Engineer: The site on this YbjN domain-containing protein mixes greasy patches with charged side chains and exposed backbone, so a binder has to bury the former without stranding the latter away from water.

The target sequence is: MDSINKAFNELLLERSFPLKQENITGGIMYKGQMDFGTKTVPFAISLISEQDQGIAQLAFYSIAQCISEDQRIKWLHFINEWNDIYGTGYYLCLGRDNQVYMRYVLSVSEQSVEQIFRGVILGSTLVKQVVTEIEIQFSEN

The starting minibinder is: SMLEELFRVLDEPDDEKYYRDLRRFLKDNGIVIRPSEDPDPDSPTNKTLRSIFGDFYDDSILKR

Predicted complex (target, then binder):
């Protein structure tokens, strides 16, 4: 385990914030889920390190599913508007499997792995906001 | 707003108070964060991960 992933692992243990871990090329994938109300949204963190620098990619996925081509324009419009108005560096995408997901990317060092944890908390808060807005805009259909 | 409250919590310089306030923030807003409970590497969830992260995410390679 490289020093950046070791530092993030120690932070997760110290703060009682366990995530499922899986080895990947160049680092570790951390997998979790967030629950709010009746909704569960899975998320993952890819933490790839080289020397003393790491790149963390956060993804909150399966937020919603585009089930038809007729809905695709509506989803793309929603995604574009959300990214334009509410973007904080996090952004929504309509994935290749027609699911809506949110992505965030940051660089870290061994000393700044706390920023990954902060990224999960802020991302979770934004996902709750997105789900609420989806329920408003898409429940009328 | 919920985001304004979060940014106040994130600004706390005392480490123990910071984590306590974060747990309270999540509880007050009904957000629970847990480790993944999906054990199946071929589940739809894991296929989505491979689609998002591309080839560098392949837990079957690293578990062999």
């Amino acid at each position: 385990m490289d020093s950046i992933n070791k530092a993030f692992n120690e932070l997760l243990l110290e703060r009682s914030f366990p995530l499922k871990q899986e080895n990947i090329t160049g680092g570790i994938m951390y997998k979790g889920q967030m629950d709010f109300g009746t909704k569960t949204v899975p998320f993952a963190i890819s933490l790839i390190s080289e020397q003393d620098q790491g790149i963390a990619q956060l993804a909150f996925y399966s937020i919603a599913q585009c089930i038809s081509e007729d809905q695709r324009i509506k989803w793309l419009h929603f995604i574009n508007e959300w990214n334009d108005i509410y973007g904080t560096g996090y952004y929504l995408c309509l994935g290749r499997d027609n699911q809506v997901y949110m992505r965030y990317v940051l660089s870290v060092s061994e000393q700044s792995v706390e920023q990954i944890f902060r990224g999960v908390i802020l991302g979770s808060t934004l996902v709750k906001q997105v789900v609420t807005e989806i329920e408003i805009q898409f429940s009328e259909n | 707003s919920m985001l304004e409250e979060l940014f106040r919590v994130l600004d706390e310089p005392d480490d123990e108070k910071y984590y306590r306030d974060l747990r309270r923030f999540l509880k007050d807003n009904g957000i629970v964060i847990r480790p993944s409970e999906d054990p199946d590497p071929d589940s739809p969830t894991n296929k989505t991960l491979r689609s998002i992260f591309g080839d560098f995410y392949d837990d079957s390679i690293l578990k062999r």

Analyst: All structures and binding effects here are computed, not measured. Each design mutates the template, meaning the best binder so far.

Engineer: In binder helix 1, M2 rests on target T125 and K128, and F7 on target L122. With M2E+F7I, would binding suffer?

Analyst: Yes, predicted binding suffers. E2 forms a salt bridge with target K128, but I7 finds no stable contact. Lost packing may outweigh the new charge pair, though neither mutation is isolated.

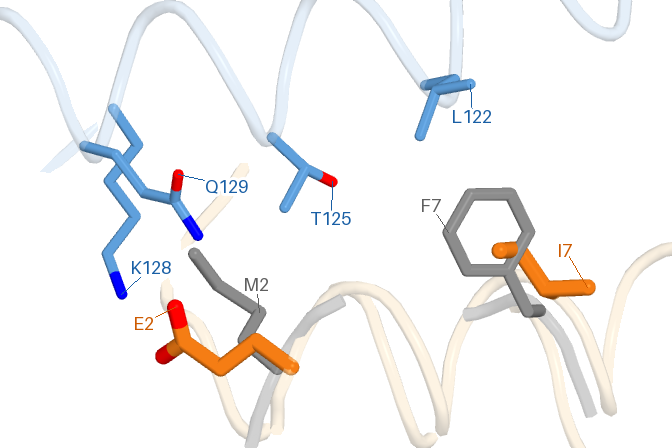
M2E+F7I near target L122, T125 and K128, with old side chains gray, new ones orange and target residues blue. The close-ups each come from a single predicted structure, whose polar contacts are dashed; a bond that most other predictions lack is treated as absent in the text.

Engineer: Binder loop residue I31 leans on target K128. After I31V, does the binder attach better?

Analyst: No, it is predicted to attach less well. Valine only grazes target M34, D35, F36 and K128, probably being too short to pack firmly.

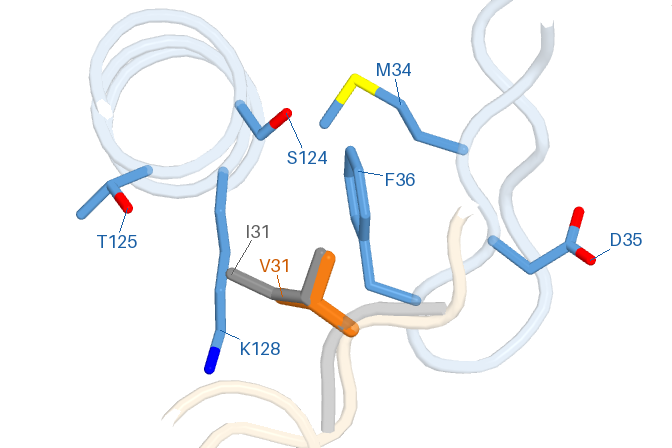
I31V near target M34, D35, F36 and K128.

Engineer: L10, in binder helix 1, lies against target R118 and hydrogen-bonds to it through the backbone. Would L10F beat the template?

Analyst: Most likely yes, by prediction, so L10F is carried forward. Both interactions persist, and binder Y18 gains a hydrogen bond to target R118. A flat ring plausibly covers arginine better.

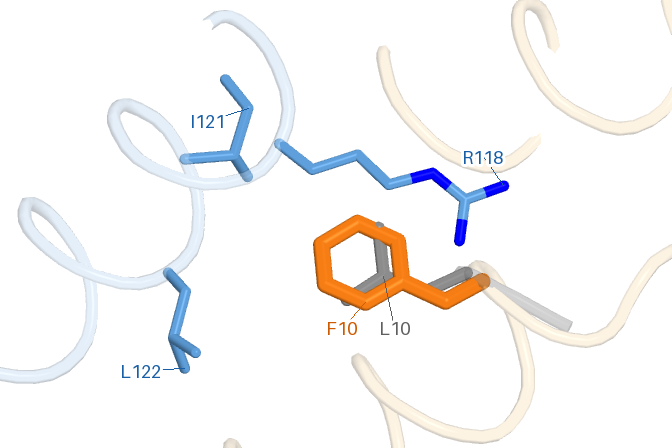
L10F near target R118, I121 and L122.

Engineer: I52, in binder helix 3, touches target A59, Y61 and Y101, with a backbone hydrogen bond to R103. How does I52V change affinity?

Analyst: Predicted affinity is about unchanged, and the template stays. Valine keeps only target Y101 and R103, suggesting that isoleucine's extra reach adds little.

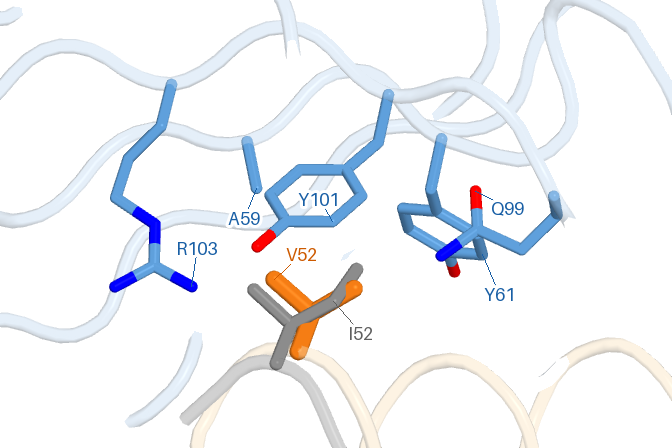
I52V near target A59, Y61, Y101 and R103.

Engineer: F25, in binder helix 2, just brushes target T125. Does F25Y strengthen the hold?

Analyst: No, modelled binding gets far weaker, and the binder cannot be placed reliably. So light a contact does not explain this; the added hydroxyl might disturb the binder's own core.

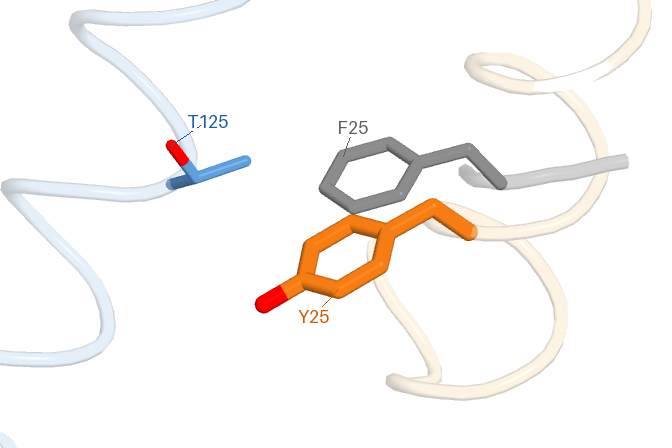
F25Y near target T125.

Engineer: Binder strand residue R34 pairs backbones with target Q33, rests against it and salt-bridges target D35. If it changes along with F25, as F25M+R34M, would binding suffer?

Analyst: Yes, it is expected to. Binder M25 skims target I121 and T125, while binder M34 keeps the Q33 contacts but loses the salt bridge. The missing ring or the missing charge could be responsible.

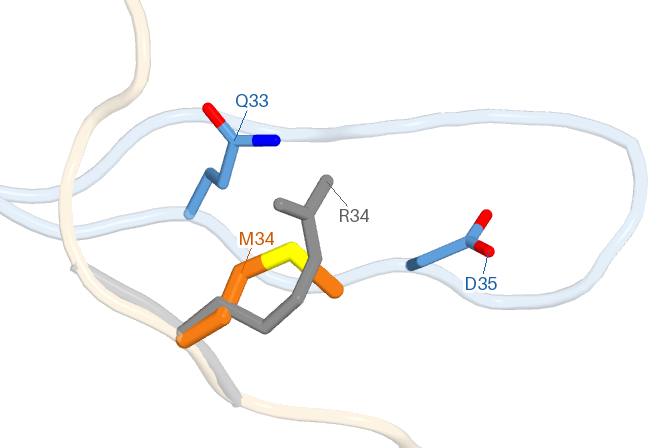
R34M near target Q33 and D35.

Engineer: V32, on the same strand, pairs backbones with target D35. Does the binder attach better after V32R?

Analyst: No, about as before in the prediction, so valine stays. Arginine preserves the pairing and adds a salt bridge to target D35, perhaps too exposed to water to help.

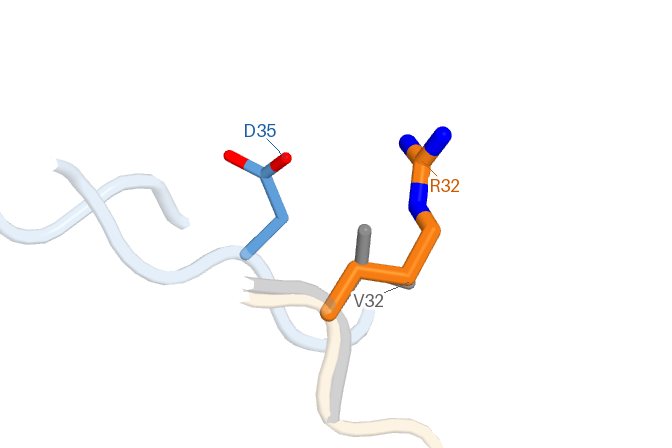
V32R near target D35.

Engineer: T48, in binder helix 3, sits against target Y61 and hydrogen-bonds to D97 and Q99. Would T48I beat the template?

Analyst: Probably not; they are computed to be even. Isoleucine retains target Y61 without the hydrogen bonds, which may barely repay the cost of shedding water.

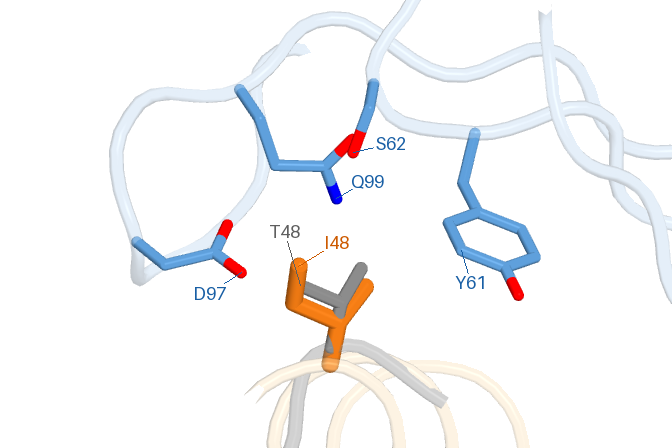
T48I near target Y61, D97 and Q99.

Engineer: T48V keeps that threonine's shape but removes its hydrogen-bonding hydroxyl. How does affinity change?

Analyst: Modelled affinity holds steady, and threonine stays. Valine also touches only target Y61, again suggesting that the hydroxyl is dispensable.

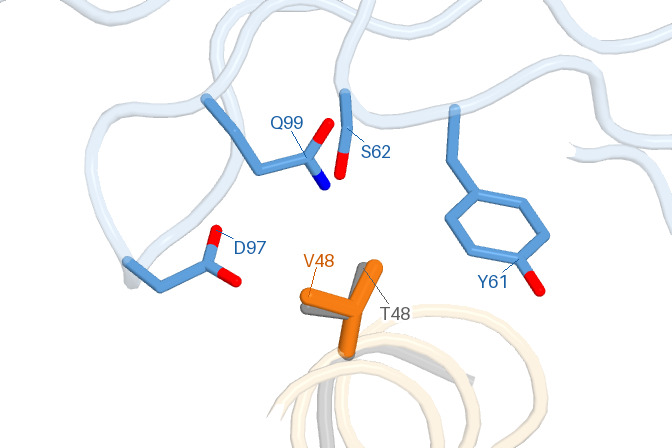
T48V near target Y61, D97 and Q99.

Engineer: Next along the binder, L49 contacts target K31 and Y61. Does L49F strengthen the hold?

Analyst: Yes, predicted binding strengthens, and L49F joins the template. The ring spreads over target P42, F43, A44, A59 and Y61, apparently filling a hydrophobic patch on the sheet that leucine covers incompletely.

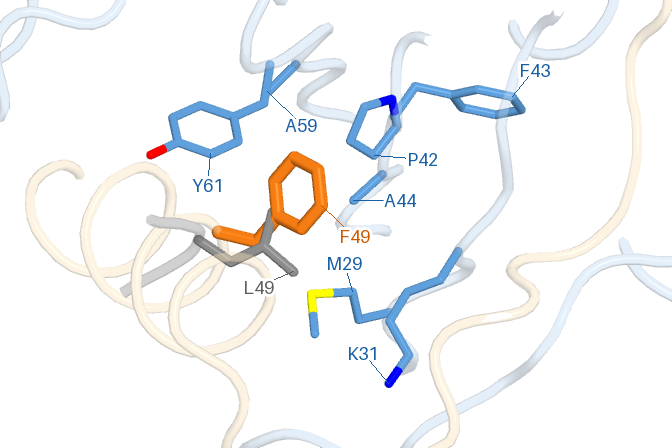
L49F near target P42, F43, A44, A59 and Y61.

Engineer: Binder M2 now lies along target T125, K128 and Q129. Would binding suffer with M2H?

Analyst: Yes, predicted binding suffers badly. Histidine makes no lasting contact, and binder L3 leaves target L126. A rigid, polar ring seems a poor substitute for methionine's flexible, greasy chain.

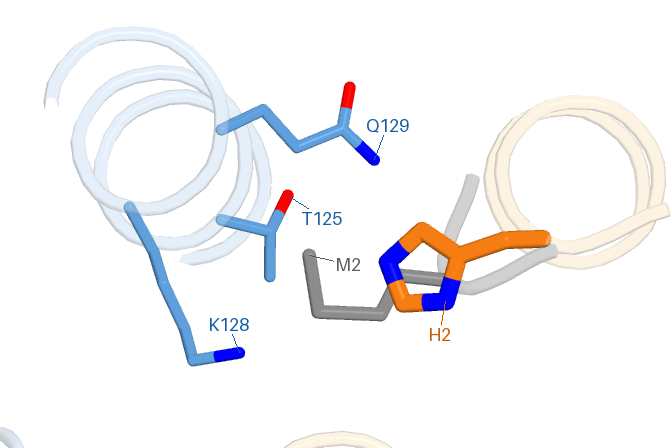
M2H near target T125, K128 and Q129.

Engineer: Binder T48 touches target Y61, and F49 covers the patch around target A44. Does the binder attach better after T48R+F49D?

Analyst: No, it is modelled to attach far less well. Neither new residue holds a contact, and binder I52 loses target A59 and Y101. Burying aspartate's charge is probably costly, though arginine may contribute.

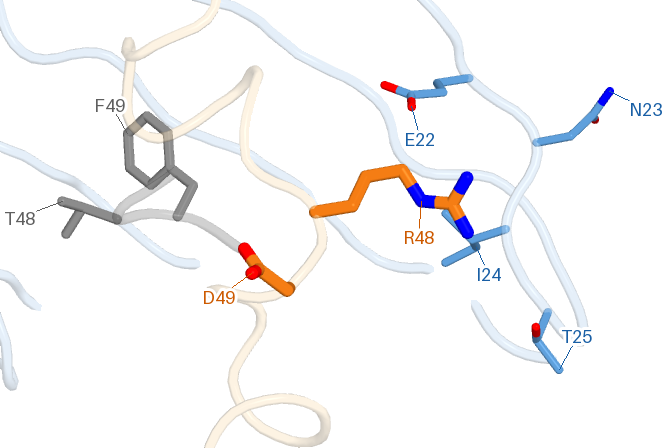
T48R+F49D near target E22, N23, I24 and T25, with the old binder laid onto the new pose.

Engineer: L22, in binder helix 2, nestles against target F117 and I121. Would L22F beat the template?

Analyst: Probably not; it is predicted to fall far short. The ring meets target I121, L122 and T125 but leaves F117, while binder M2 loses target T125 and K128. The added bulk likely displaces helix 1.

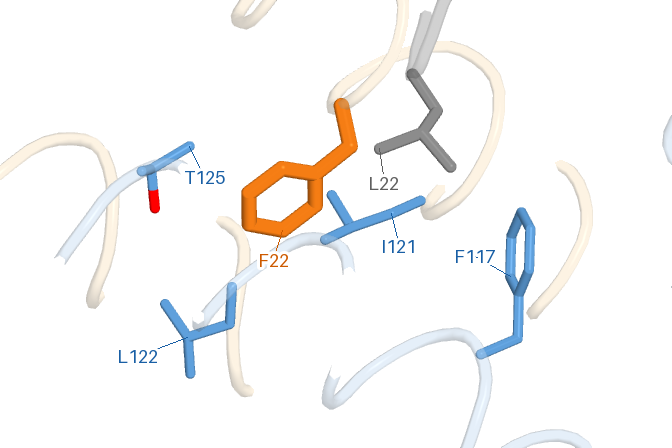
L22F near target F117, I121, L122 and T125.

Engineer: Y19, also in binder helix 2, rests on target R15 and hydrogen-bonds to its backbone. How does Y19H change affinity?

Analyst: Computed affinity is much the same, so tyrosine stays. Histidine still touches and hydrogen-bonds to target R15, so either polar ring seems adequate.

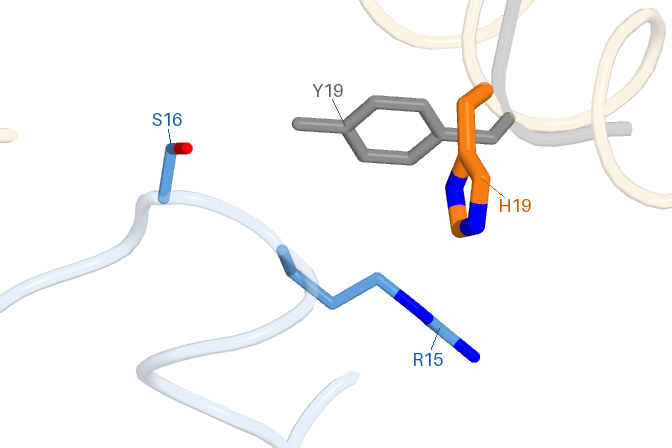
Y19H near target R15 and S16.

Engineer: Neighbouring binder Y18 lies against target R118 and hydrogen-bonds to it and E114, while binder T48 touches target Y61. Does Y18F+T48G strengthen the hold?

Analyst: Yes, predicted binding strengthens, and both mutations enter the template. F18 stays on target R118 without the hydrogen bonds, G48 hardly reaches target Y61, and binder F10 gains target L122. The contacts do not clearly explain the gain, and neither mutation can be credited alone.

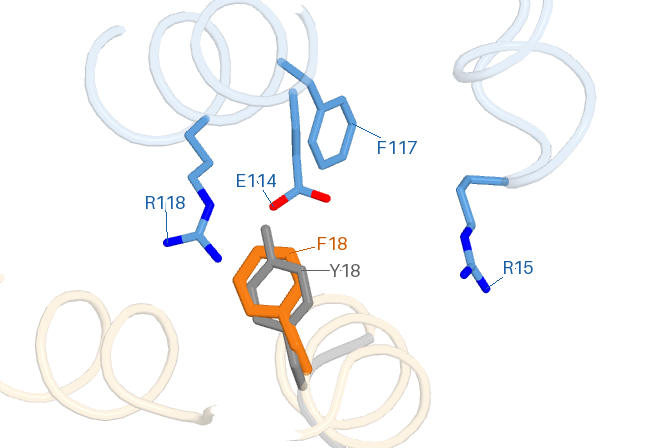
Y18F near target R15, E114, F117 and R118.

Engineer: Binder strand residue P35 sits on target P18 and L19, and N46 in binder helix 3 hydrogen-bonds to target K31. Would binding suffer with P35N+N46V?

Analyst: No, it is expected to hold steady, and the template stays. N35 keeps the packing and hydrogen-bonds to the backbone of target K20, while V46 only brushes target E22, M29 and K31. Gain and loss may cancel.

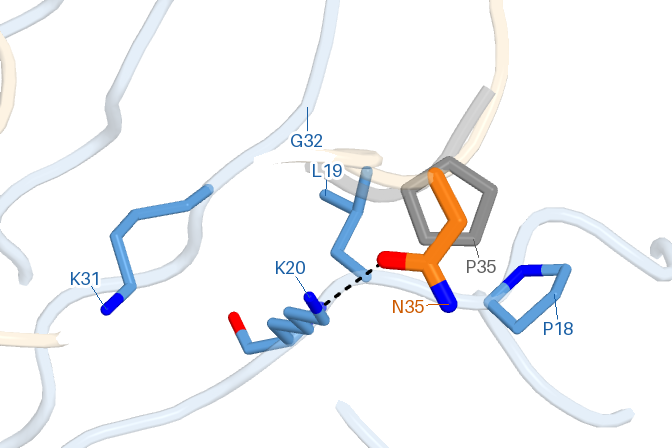
P35N near target P18, L19 and K20.

Engineer: L26, in binder helix 2, contacts target F17 and I121. Does the binder attach better after L26Y?

Analyst: No, predicted attachment is much poorer. Tyrosine keeps target I121 and hydrogen-bonds to S124 but loses F17, and binder R23 releases the backbone of target R15 and S16. The longer side chain probably unseats the helix.

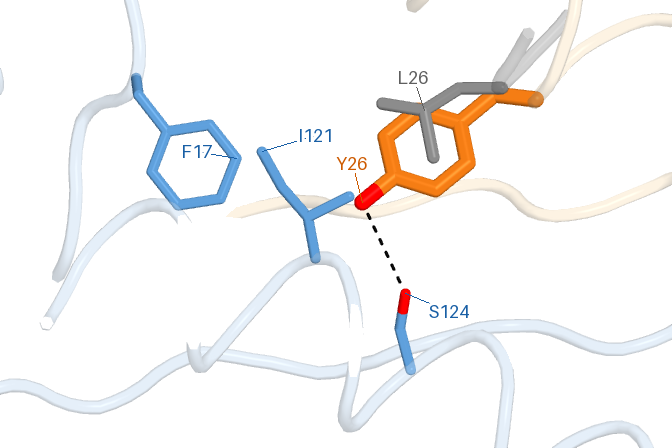
L26Y near target F17, I121 and S124.

Engineer: Binder F18 leans on target R118. Would F18V beat the template?

Analyst: Probably not; computed binding falls far short. Valine still touches target R118, but binder M2 shifts and binder L6 loses target I121. A ring here, whether phenylalanine or tyrosine, may brace the binder's helices.

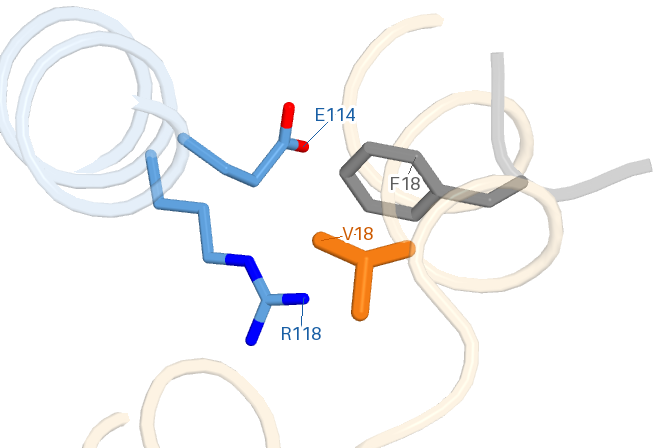
F18V near target E114 and R118.

Engineer: Binder F10 covers target R118 and L122, with a backbone hydrogen bond to R118. How does F10P change affinity?

Analyst: It sharply lowers predicted affinity. Proline keeps only the packing against target R118, and binder M2 loses target T125, K128 and Q129. Lacking a backbone amide hydrogen, proline likely distorts helix 1.

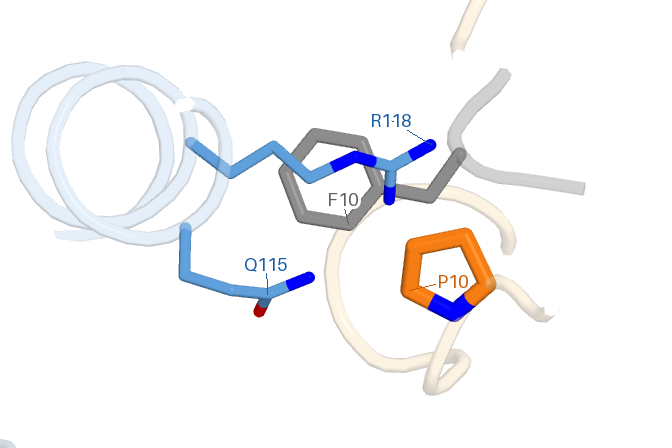
F10P near target Q115 and R118, with the old binder laid onto the new pose.

Engineer: Which design is best overall?

Analyst: The template carrying L10F+Y18F+T48G+L49F, which is predicted to bind far better than the start and has a confidently modelled interface.

Its sequence is: SMLEELFRVFDEPDDEKFYRDLRRFLKDNGIVIRPSEDPDPDSPTNKGFRSIFGDFYDDSILKR

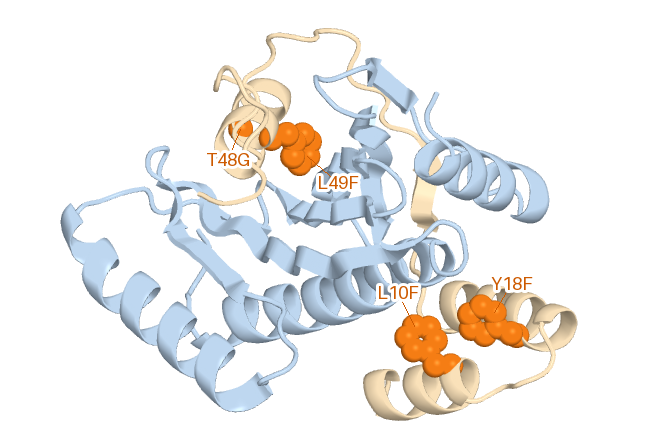
The final complex, with the target pale blue, the binder pale orange and side chains that differ from the start as orange spheres.

Engineer: What does this target want from a binder?

Analyst: The predictions favor well-fitted hydrophobic packing on either side of a paired strand. Against the target helix bearing R118 and T125, they favor phenylalanine at binder positions 10 and 18, methionine at 2, leucine at 22 and 26, and isoleucine at 31, with F25 retained. Binder V32, R34 and S36 supply backbone pairing. On the target sheet, phenylalanine is favored at binder position 49, alongside I52 and F53. Binder position 48 accepts several uncharged residues, and 19, 32 and 52 tolerate the replacements tried.

The predictions disfavor bulky rings at binder positions 22 and 26, tyrosine at 25, histidine at 2, proline at 10, valine at 18 or 31, and probably charge at 49. They give no support to trading snug packing for an extra hydrogen bond or salt bridge.